# Nanobody substitutions at an acidic helix of ketohydroxyglutarate aldolase

A glutamate partway along an acidic helix lies at the heart of this site on ketohydroxyglutarate aldolase from Cyanophyceae. More carboxylates flank it, and a hydrophobic patch lies alongside.

Target sequence: MANVQVTVSVADDHLDRLLEVAEDLQEHGMKIDQVMDQVGIVTGSCPSGDLPALRRVPGVEHVESAQTFHLSPPHSKIQ

Starting nanobody: EVQLVESGGGLVQAGGSLRLSCAASGFTVAVASMGWYRQAPGKQRVVVASIDVRGTTDYPDSVKGRFTISRDNAKNTVYLQMNSLKPEDTAVYYCAHFLRKTRTPDHWGQGTQVTVSS

Here is the predicted structure of the unmutated complex.
């Protein structure tokens, strides 16, 4: 499975629990790079097959992703 | 992959102090629940400190006031400061990651030996 960069927005009613939402995202396969508490955004990466699980984490409003494709010979970023 | 590596154990006289370190990789300590367990020979592994994402700590009465868990998010490392050590603190000490919802450990380090002599 390829890792993809993800940006997660957290619902307004969970902003006071942003760290707990980020902990839940990490436990569902997201590698956390930043928690941006002023804007309610968590960034990082995850295996592309785990994206549906991230969308189901309580407090997640939207998961935006970009995919990295590997060619032969491979380029650098995760597959 | 998740990896936890403990260090800082050793031999110390009663009344002394040690600081244990747990270097974590494969996950971000800043958004994780972490703890320390210990296991004396012939005994069950028991929790001696925990810390959640908010920095809330908890300790059993047997070590409260003597042990302090902390973390350095920049180093992705968890510490256990152990003061006023007693011979009954002799054990292998393990760093652990806890799952938030179940409050159960899912990953352990290999442990570091602490021996407190009288």
């Amino acid at each position: 499975m390829a890792n993809v960069q993800v940006t997660v927005s957290v619902a307004d009613d969970h902003l006071d629990r942003l760290l707990e939402v980020a902990e839940d995202l990490q436990e569902h396969g997201m590698k956390i790079d930043q928690v941006m508490d002023q804007v309610g955004i968590v960034t990082g990466s995850c295996p592309s097959g785990d994206l549906p699980a991230l969308r189901r984490v309580p407090g997640v409003e939207h998961v935006e992703s970009a995919q990295t494709f590997h060619l032969s010979p491979p380029h650098s970023k995760i597959q | 992959e998740v990896q936890l590596v403990e260090s800082g154990g050793g031999l110390v006289q009663a009344g002394g102090s040690l600081r244990l370190s747990c270097a974590a990789s494969g996950f971000t300590v800043a958004v994780a629940s972490m703890g320390w367990y210990r296991q004396a020979p012939g005994k069950q592994r028991v929790v001696v400190a925990s810390i959640d994402v908010r920095g809330t700590t908890d300790y059993p009465d047997s070590v409260k006031g003597r042990f302090t868990i902390s973390r350095d998010n920049a180093k992705n490392t968890v510490y256990l400061q152990m003061n006023s050590l007693k011979p009954e603190d002799t054990a292998v000490y393990y760093c652990a990651h806890f799952l938030r919802k179940t409050r159960t450990p899912d990953h352990w380090g290999q442990g570091t030996q602490v021996t407190v002599s009288s």

All structures and binding effects here are computed rather than measured, and may be mistaken. Numbering runs sequentially along each chain, without an antibody scheme.

That glutamate, target E23, hydrogen-bonds to S33 in the binder's first recognition loop, CDR1. Binder R54 in CDR2 forms a salt bridge with target E20, while R100 and K101 in CDR3 pair with target D24. Each trial modifies the best design so far, called the parent.

## Trial 1: A32->G

Binder A32 in CDR1 grazes target E23 and Q26. Which is predicted to bind more tightly, the glycine variant or the parent?

The parent is. The variant has no reliable pose, so contacts cannot explain the loss, though glycine may loosen the loop.

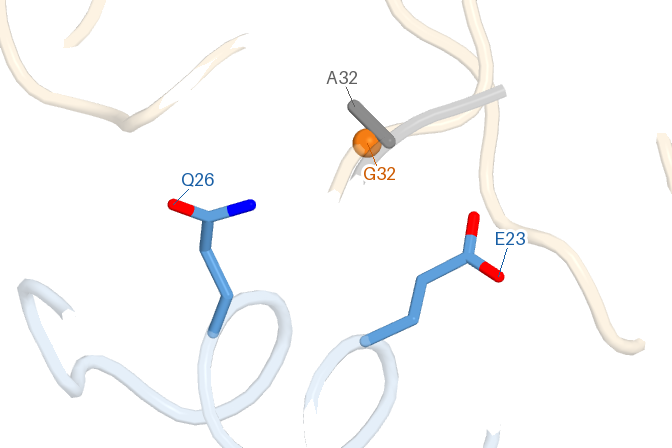
A32->G is shown with the old side chain gray, the new residue orange, and target E23 and Q26 blue. Dashes in these pictures mark polar contacts in a single prediction; the text goes by what most predictions agree on, which may be fewer bonds.

## Trial 2: V53->W

Binder V53 in CDR2 rests against target L19, E20 and E23. With tryptophan there, how does predicted binding compare with the parent's?

It is far worse, and the variant cannot be placed with confidence. The large indole probably overfills the space against the helix.

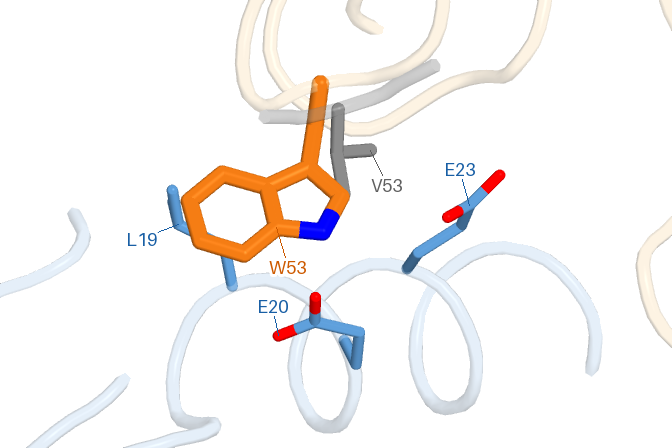
V53->W is laid onto the parent's pose beside target L19, E20 and E23.

## Trial 3: V31->F

Binder V31 in CDR1 touches target Q26 and I32, with a backbone hydrogen bond to Q26. Does phenylalanine make a stronger predicted partner?

Yes, and this variant becomes the parent. F31 keeps the backbone bond and lies against target L19, I32 and V35. Its ring likely covers hydrophobic surface between helix and strand that valine cannot reach.

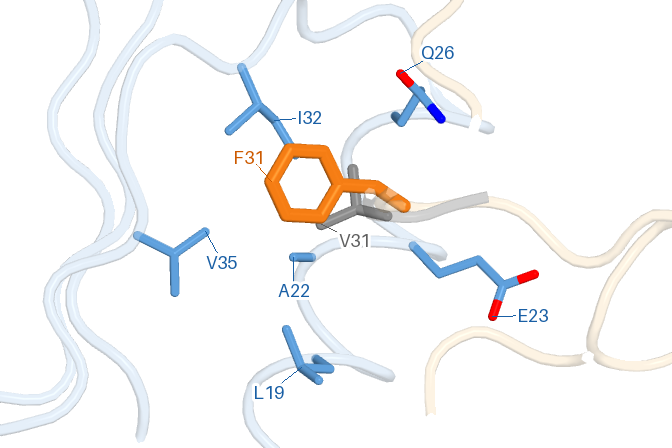
V31->F appears with target L19, A22, E23, Q26, I32 and V35.

## Trial 4: S33->T

Binder S33 hydrogen-bonds to target E23 through both backbone and side chain. Which is modelled as binding more tightly, the threonine variant or the parent?

Neither; they look equivalent, so the parent stays. T33 makes the same bonds, and binder H97 gains contact with target E27. The shared hydroxyl probably makes the residues interchangeable here.

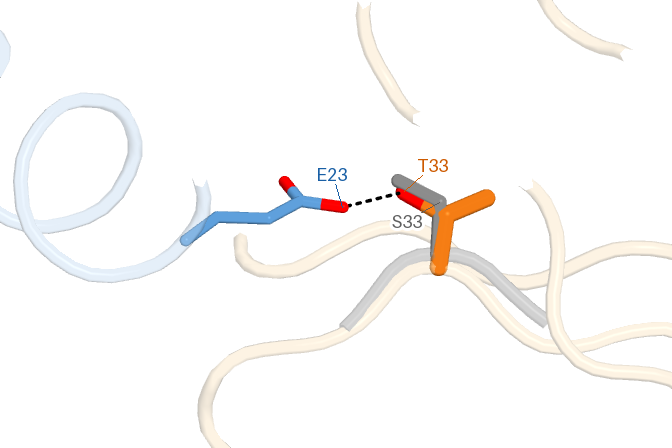
S33->T is shown beside target E23.

## Trial 5: F27->T

Binder F27 in CDR1 only brushes target Q26. Following substitution with threonine, how does computed binding compare?

It is worse than the parent's, although T27 gains a hydrogen bond to target Q26. The contacts do not explain this; perhaps the ring supports the shape of CDR1.

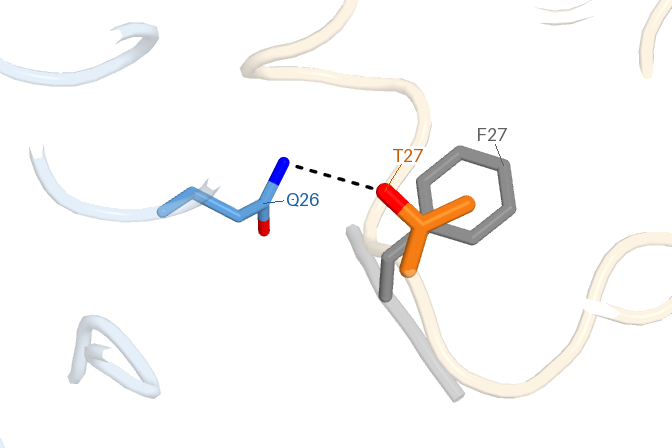
F27->T is shown near target Q26.

## Trial 6: A32->N and S33->R

Binder A32 lightly touches target E23 and Q26, and its neighbour S33 hydrogen-bonds to that glutamate. Are asparagine and arginine, respectively, expected to give a stronger partner?

No, a far weaker one, with no dependable pose. Although arginine complements the helix's charge, larger side chains may crowd this spot. Neither substitution can be blamed individually.

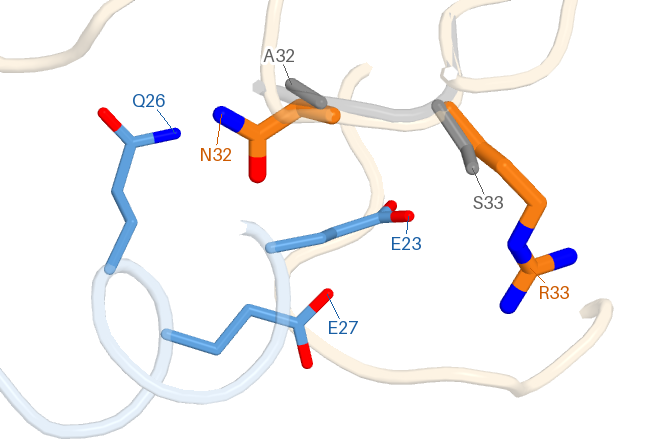
A32->N and S33->R are laid onto the parent's pose near target E23, Q26 and E27.

## Trial 7: T28->L and S33->T

In CDR1, binder T28 makes a backbone hydrogen bond to target Q26, and binder S33 bonds to target E23. Which has the tighter predicted binding, the double variant or the parent?

The variant does, and both substitutions carry forward. The hydrogen bonds persist, and binder F27 now settles against target Q26. Since S33->T alone looks neutral, the gain probably comes from leucine or the combination, perhaps through a change in how the loop sits.

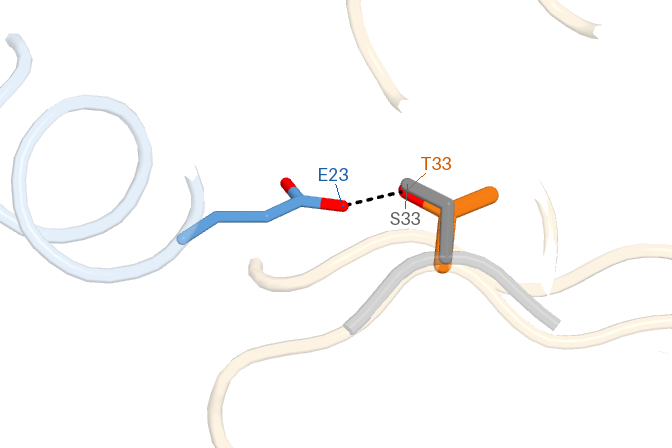
S33->T is shown with target E23.

## Trial 8: T104->E

Binder T104 in CDR3 has no lasting contact with the target. With glutamate there, how does modelled binding compare with the parent's?

It is better, and E104 is kept. The glutamate makes no steady contact either, but binder H97 now leans on target E27. The effect seems indirect, possibly through the conformation of CDR3.

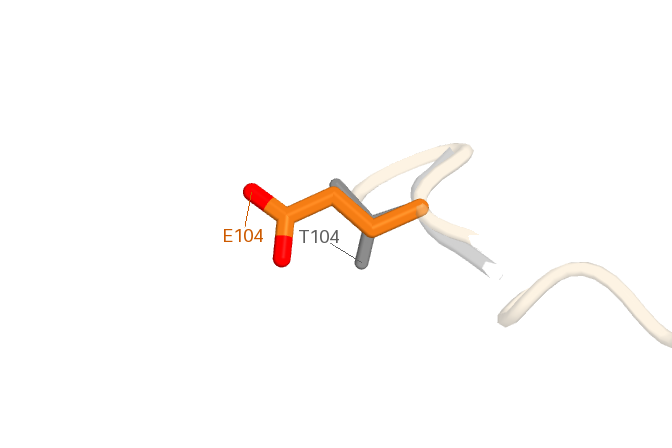
T104->E is shown with no target residue near enough to draw.

## Trial 9: F31->V

Binder F31 now covers target L19, A22, I32 and V35, with a backbone hydrogen bond to Q26. Does returning to valine give a stronger predicted partner?

No, a weaker one. V31 holds the backbone bond but packs only against target A22, supporting the idea that the ring's reach matters.

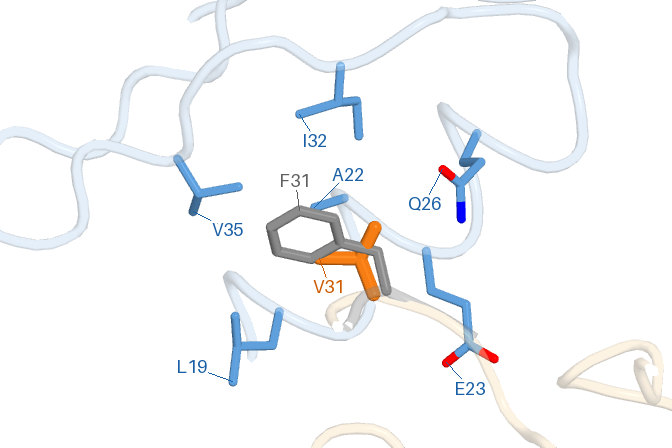
F31->V appears among target L19, A22, E23, Q26, I32 and V35.

## Trial 10: L28->F

Binder L28 meets target Q26 through a backbone hydrogen bond. Which is computed to bind more tightly, the phenylalanine variant or the parent?

The parent is. F28 retains the bond and adds contact with target K31, so the contacts leave the loss unexplained. A rigid ring may suit this loop position less well than leucine.

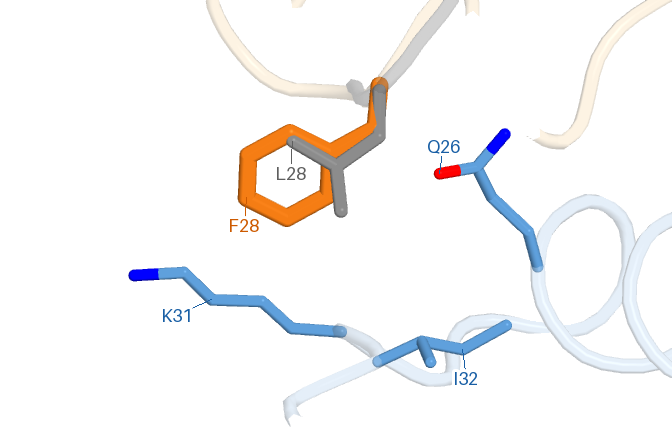
L28->F is shown with target Q26, K31 and I32.

## Trial 11: L99->V

In the parent, binder L99 in CDR3 just skims target E27. After the change to valine, how does predicted binding compare?

It is far worse. V99 still skims that glutamate, but binder R54 loses its packing against target L19, as does binder H97 against target E27. Valine branches close to the backbone and may distort CDR3, with effects across the interface.

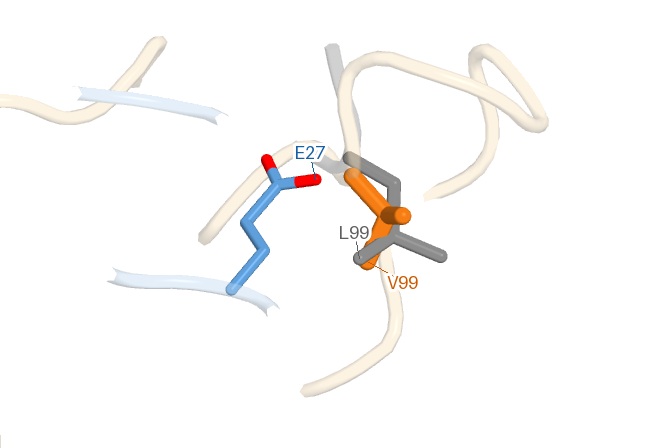
L99->V is shown beside target E27.

## Trial 12: L99->K

Lysine replaces the same binder leucine at the fringe of target E27. Is the result expected to be a stronger partner than the parent?

No, a weaker one. Despite its positive charge, K99 makes only glancing contact with the glutamate and no salt bridge. Together with the valine result, this suggests that leucine's shape and hydrophobicity support the loop.

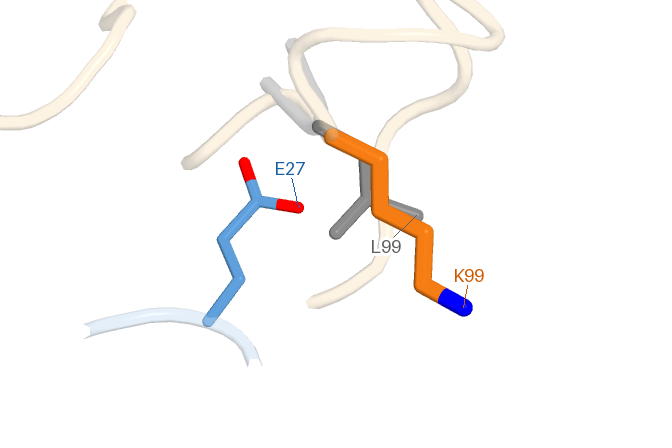
L99->K is shown beside target E27.

## Trial 13: R100->H

Binder R100 lies along target E20, E23 and D24, with a salt bridge to D24 and a backbone hydrogen bond to E27. Which is predicted to hold the target more tightly, the histidine variant or the parent?

The parent, by a wide margin. H100 keeps most contacts but meets target D24 with only a hydrogen bond. Shorter and mostly neutral, histidine probably cannot match arginine on this acidic surface.

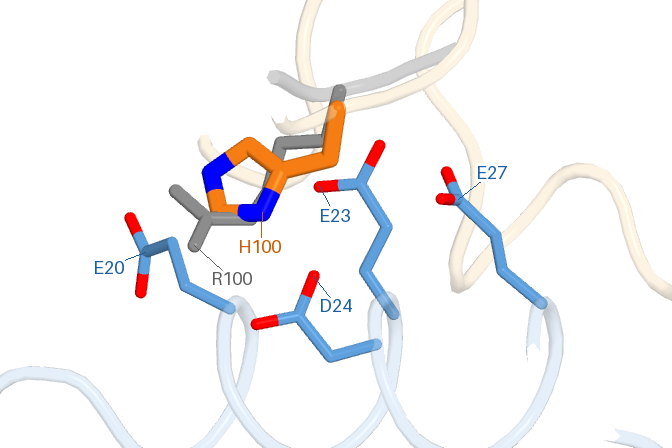
R100->H appears with target E20, E23, D24 and E27.

## Trial 14: H97->N

Binder H97 in CDR3 rests on target E27. With asparagine there, how does computed binding compare with the parent's?

It is far worse. N97 has no steady target contact, and although binder L99 now presses on target E27, binder F31 loses its packing against target L19. The histidine ring may help seat the whole binder.

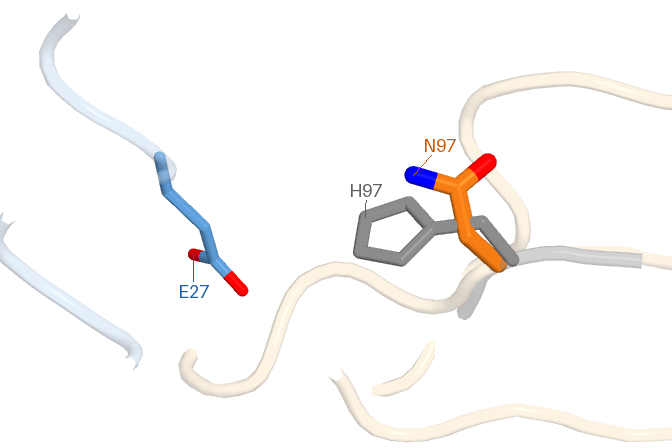
H97->N is shown near target E27.

## Trial 15: V53->A

Binder V53 still sits against target L19, E20 and E23. Does alanine make a stronger modelled partner?

No, a far weaker one. A53 scarcely reaches target L19 and E23, and binder R54 loses its hydrogen bond to the backbone of target D16. Removing valine's methyl groups likely leaves a gap and unsettles the neighbouring arginine.

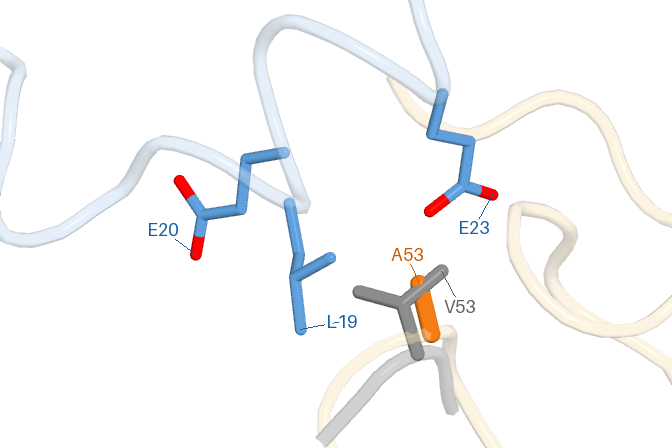
V53->A appears with target L19, E20 and E23.

## Trial 16: H97->K

Lysine replaces binder H97, whose ring lies against target E27. Which has the tighter predicted binding, variant or parent?

The parent does. K97 only brushes the glutamate. As with asparagine, lost ring packing is the likely cost, and a positive charge does not appear to make up for it.

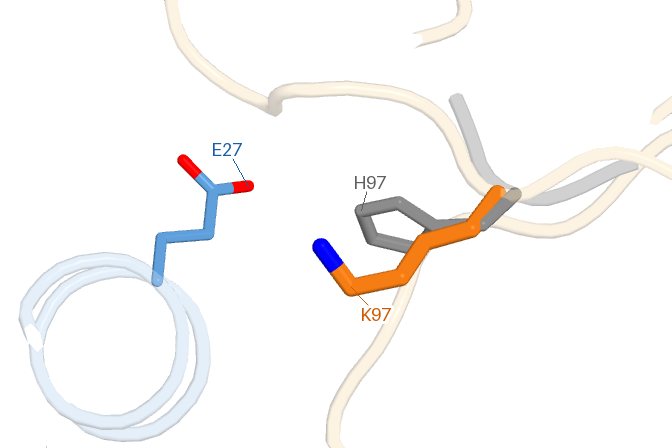
H97->K is shown near target E27.

## Trial 17: R100->Y

Binder R100 spans the acidic helix and pairs with target D24. Following substitution with tyrosine, how does modelled binding compare?

It is far worse than the parent's. The pose shifts, Y100 lands against target D33, and binder R54 no longer packs against target L19. As with histidine, a ring seems a poor replacement for a long, charged anchor.

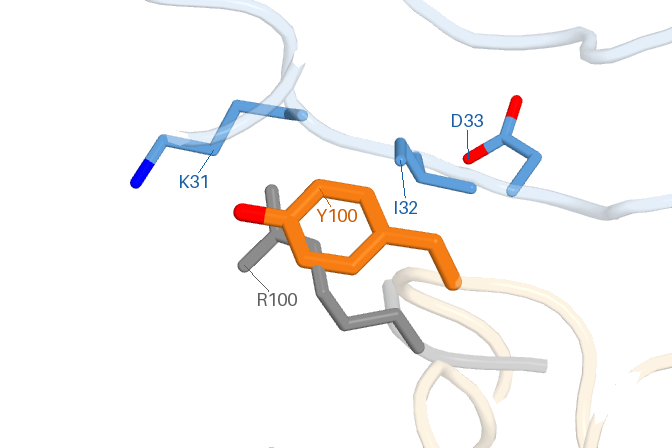
R100->Y is shown with the parent laid onto the new pose, near target K31, I32 and D33.

## Trial 18: V53->M

Methionine replaces binder V53 amid target L19, E20 and E23. Is this predicted to give a stronger partner?

No, a far weaker one, whose pose is uncertain. Taken with tryptophan and alanine, the result suggests a snug space suited to a compact, branched side chain.

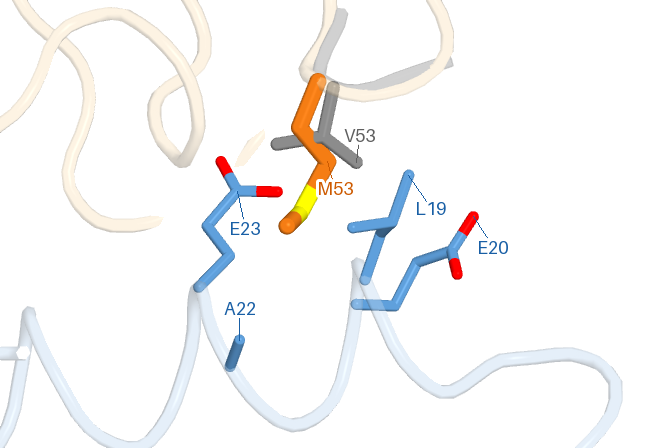
V53->M is laid onto the parent's pose beside target L19, E20, A22 and E23.

## Trial 19: F31->M

Binder F31 lies across target L19, A22, I32 and V35. Which is computed to bind more tightly, the methionine variant or the parent?

The parent, by far. No trustworthy pose emerges to explain why, but since valine also falls short, the patch probably favors a broad, rigid ring over hydrophobicity alone.

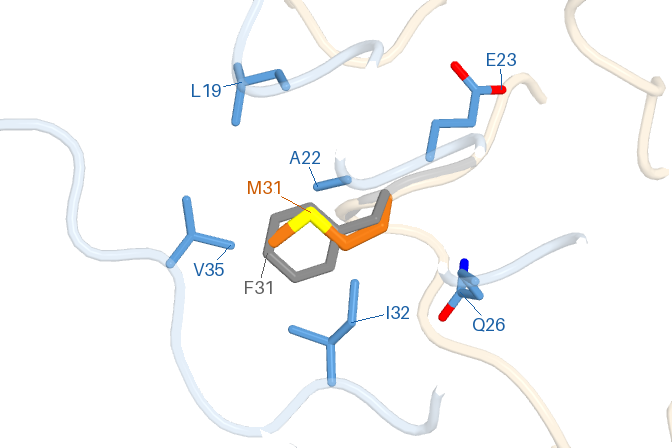
F31->M appears with target L19, A22, E23, Q26, I32 and V35.

## What this target wants from a binder

The best design overall comes from trial 8 and carries T28->L, V31->F, S33->T and T104->E. It is predicted to bind far better than the starting nanobody, with a confidently modelled interface.

Final sequence: EVQLVESGGGLVQAGGSLRLSCAASGFLVAFATMGWYRQAPGKQRVVVASIDVRGTTDYPDSVKGRFTISRDNAKNTVYLQMNSLKPEDTAVYYCAHFLRKTREPDHWGQGTQVTVSS

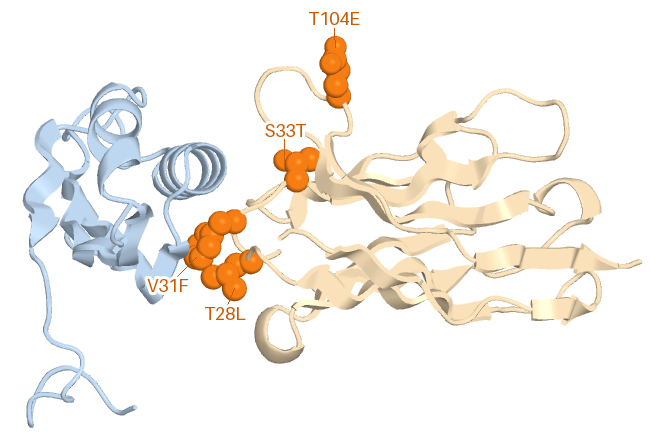
The final complex shows the target in pale blue, the binder in pale orange, and side chains that differ from the start as orange spheres.

The predictions favor an aromatic ring at binder position 31, covering target L19, A22, I32 and V35, and a compact valine at binder position 53. Along the acidic helix, they favor binder R100 paired with target D24 and binder H97 against target E27. Binder R54 bridges to target E20, though no trial varies it. Serine or threonine at binder position 33 supplies a hydroxyl for target E23, while the CDR1 backbone holds target Q26.

Binder F27, L28, A32, L99 and E104 are also favored, probably for shaping the loops. The predictions argue against shrinking or enlarging V53, removing the rings at 27, 31 or 97, trading R100 for an aromatic residue, or enlarging 32 and 33 together. An added contact or positive charge does not by itself improve predicted binding, so fit and loop support appear to matter as well.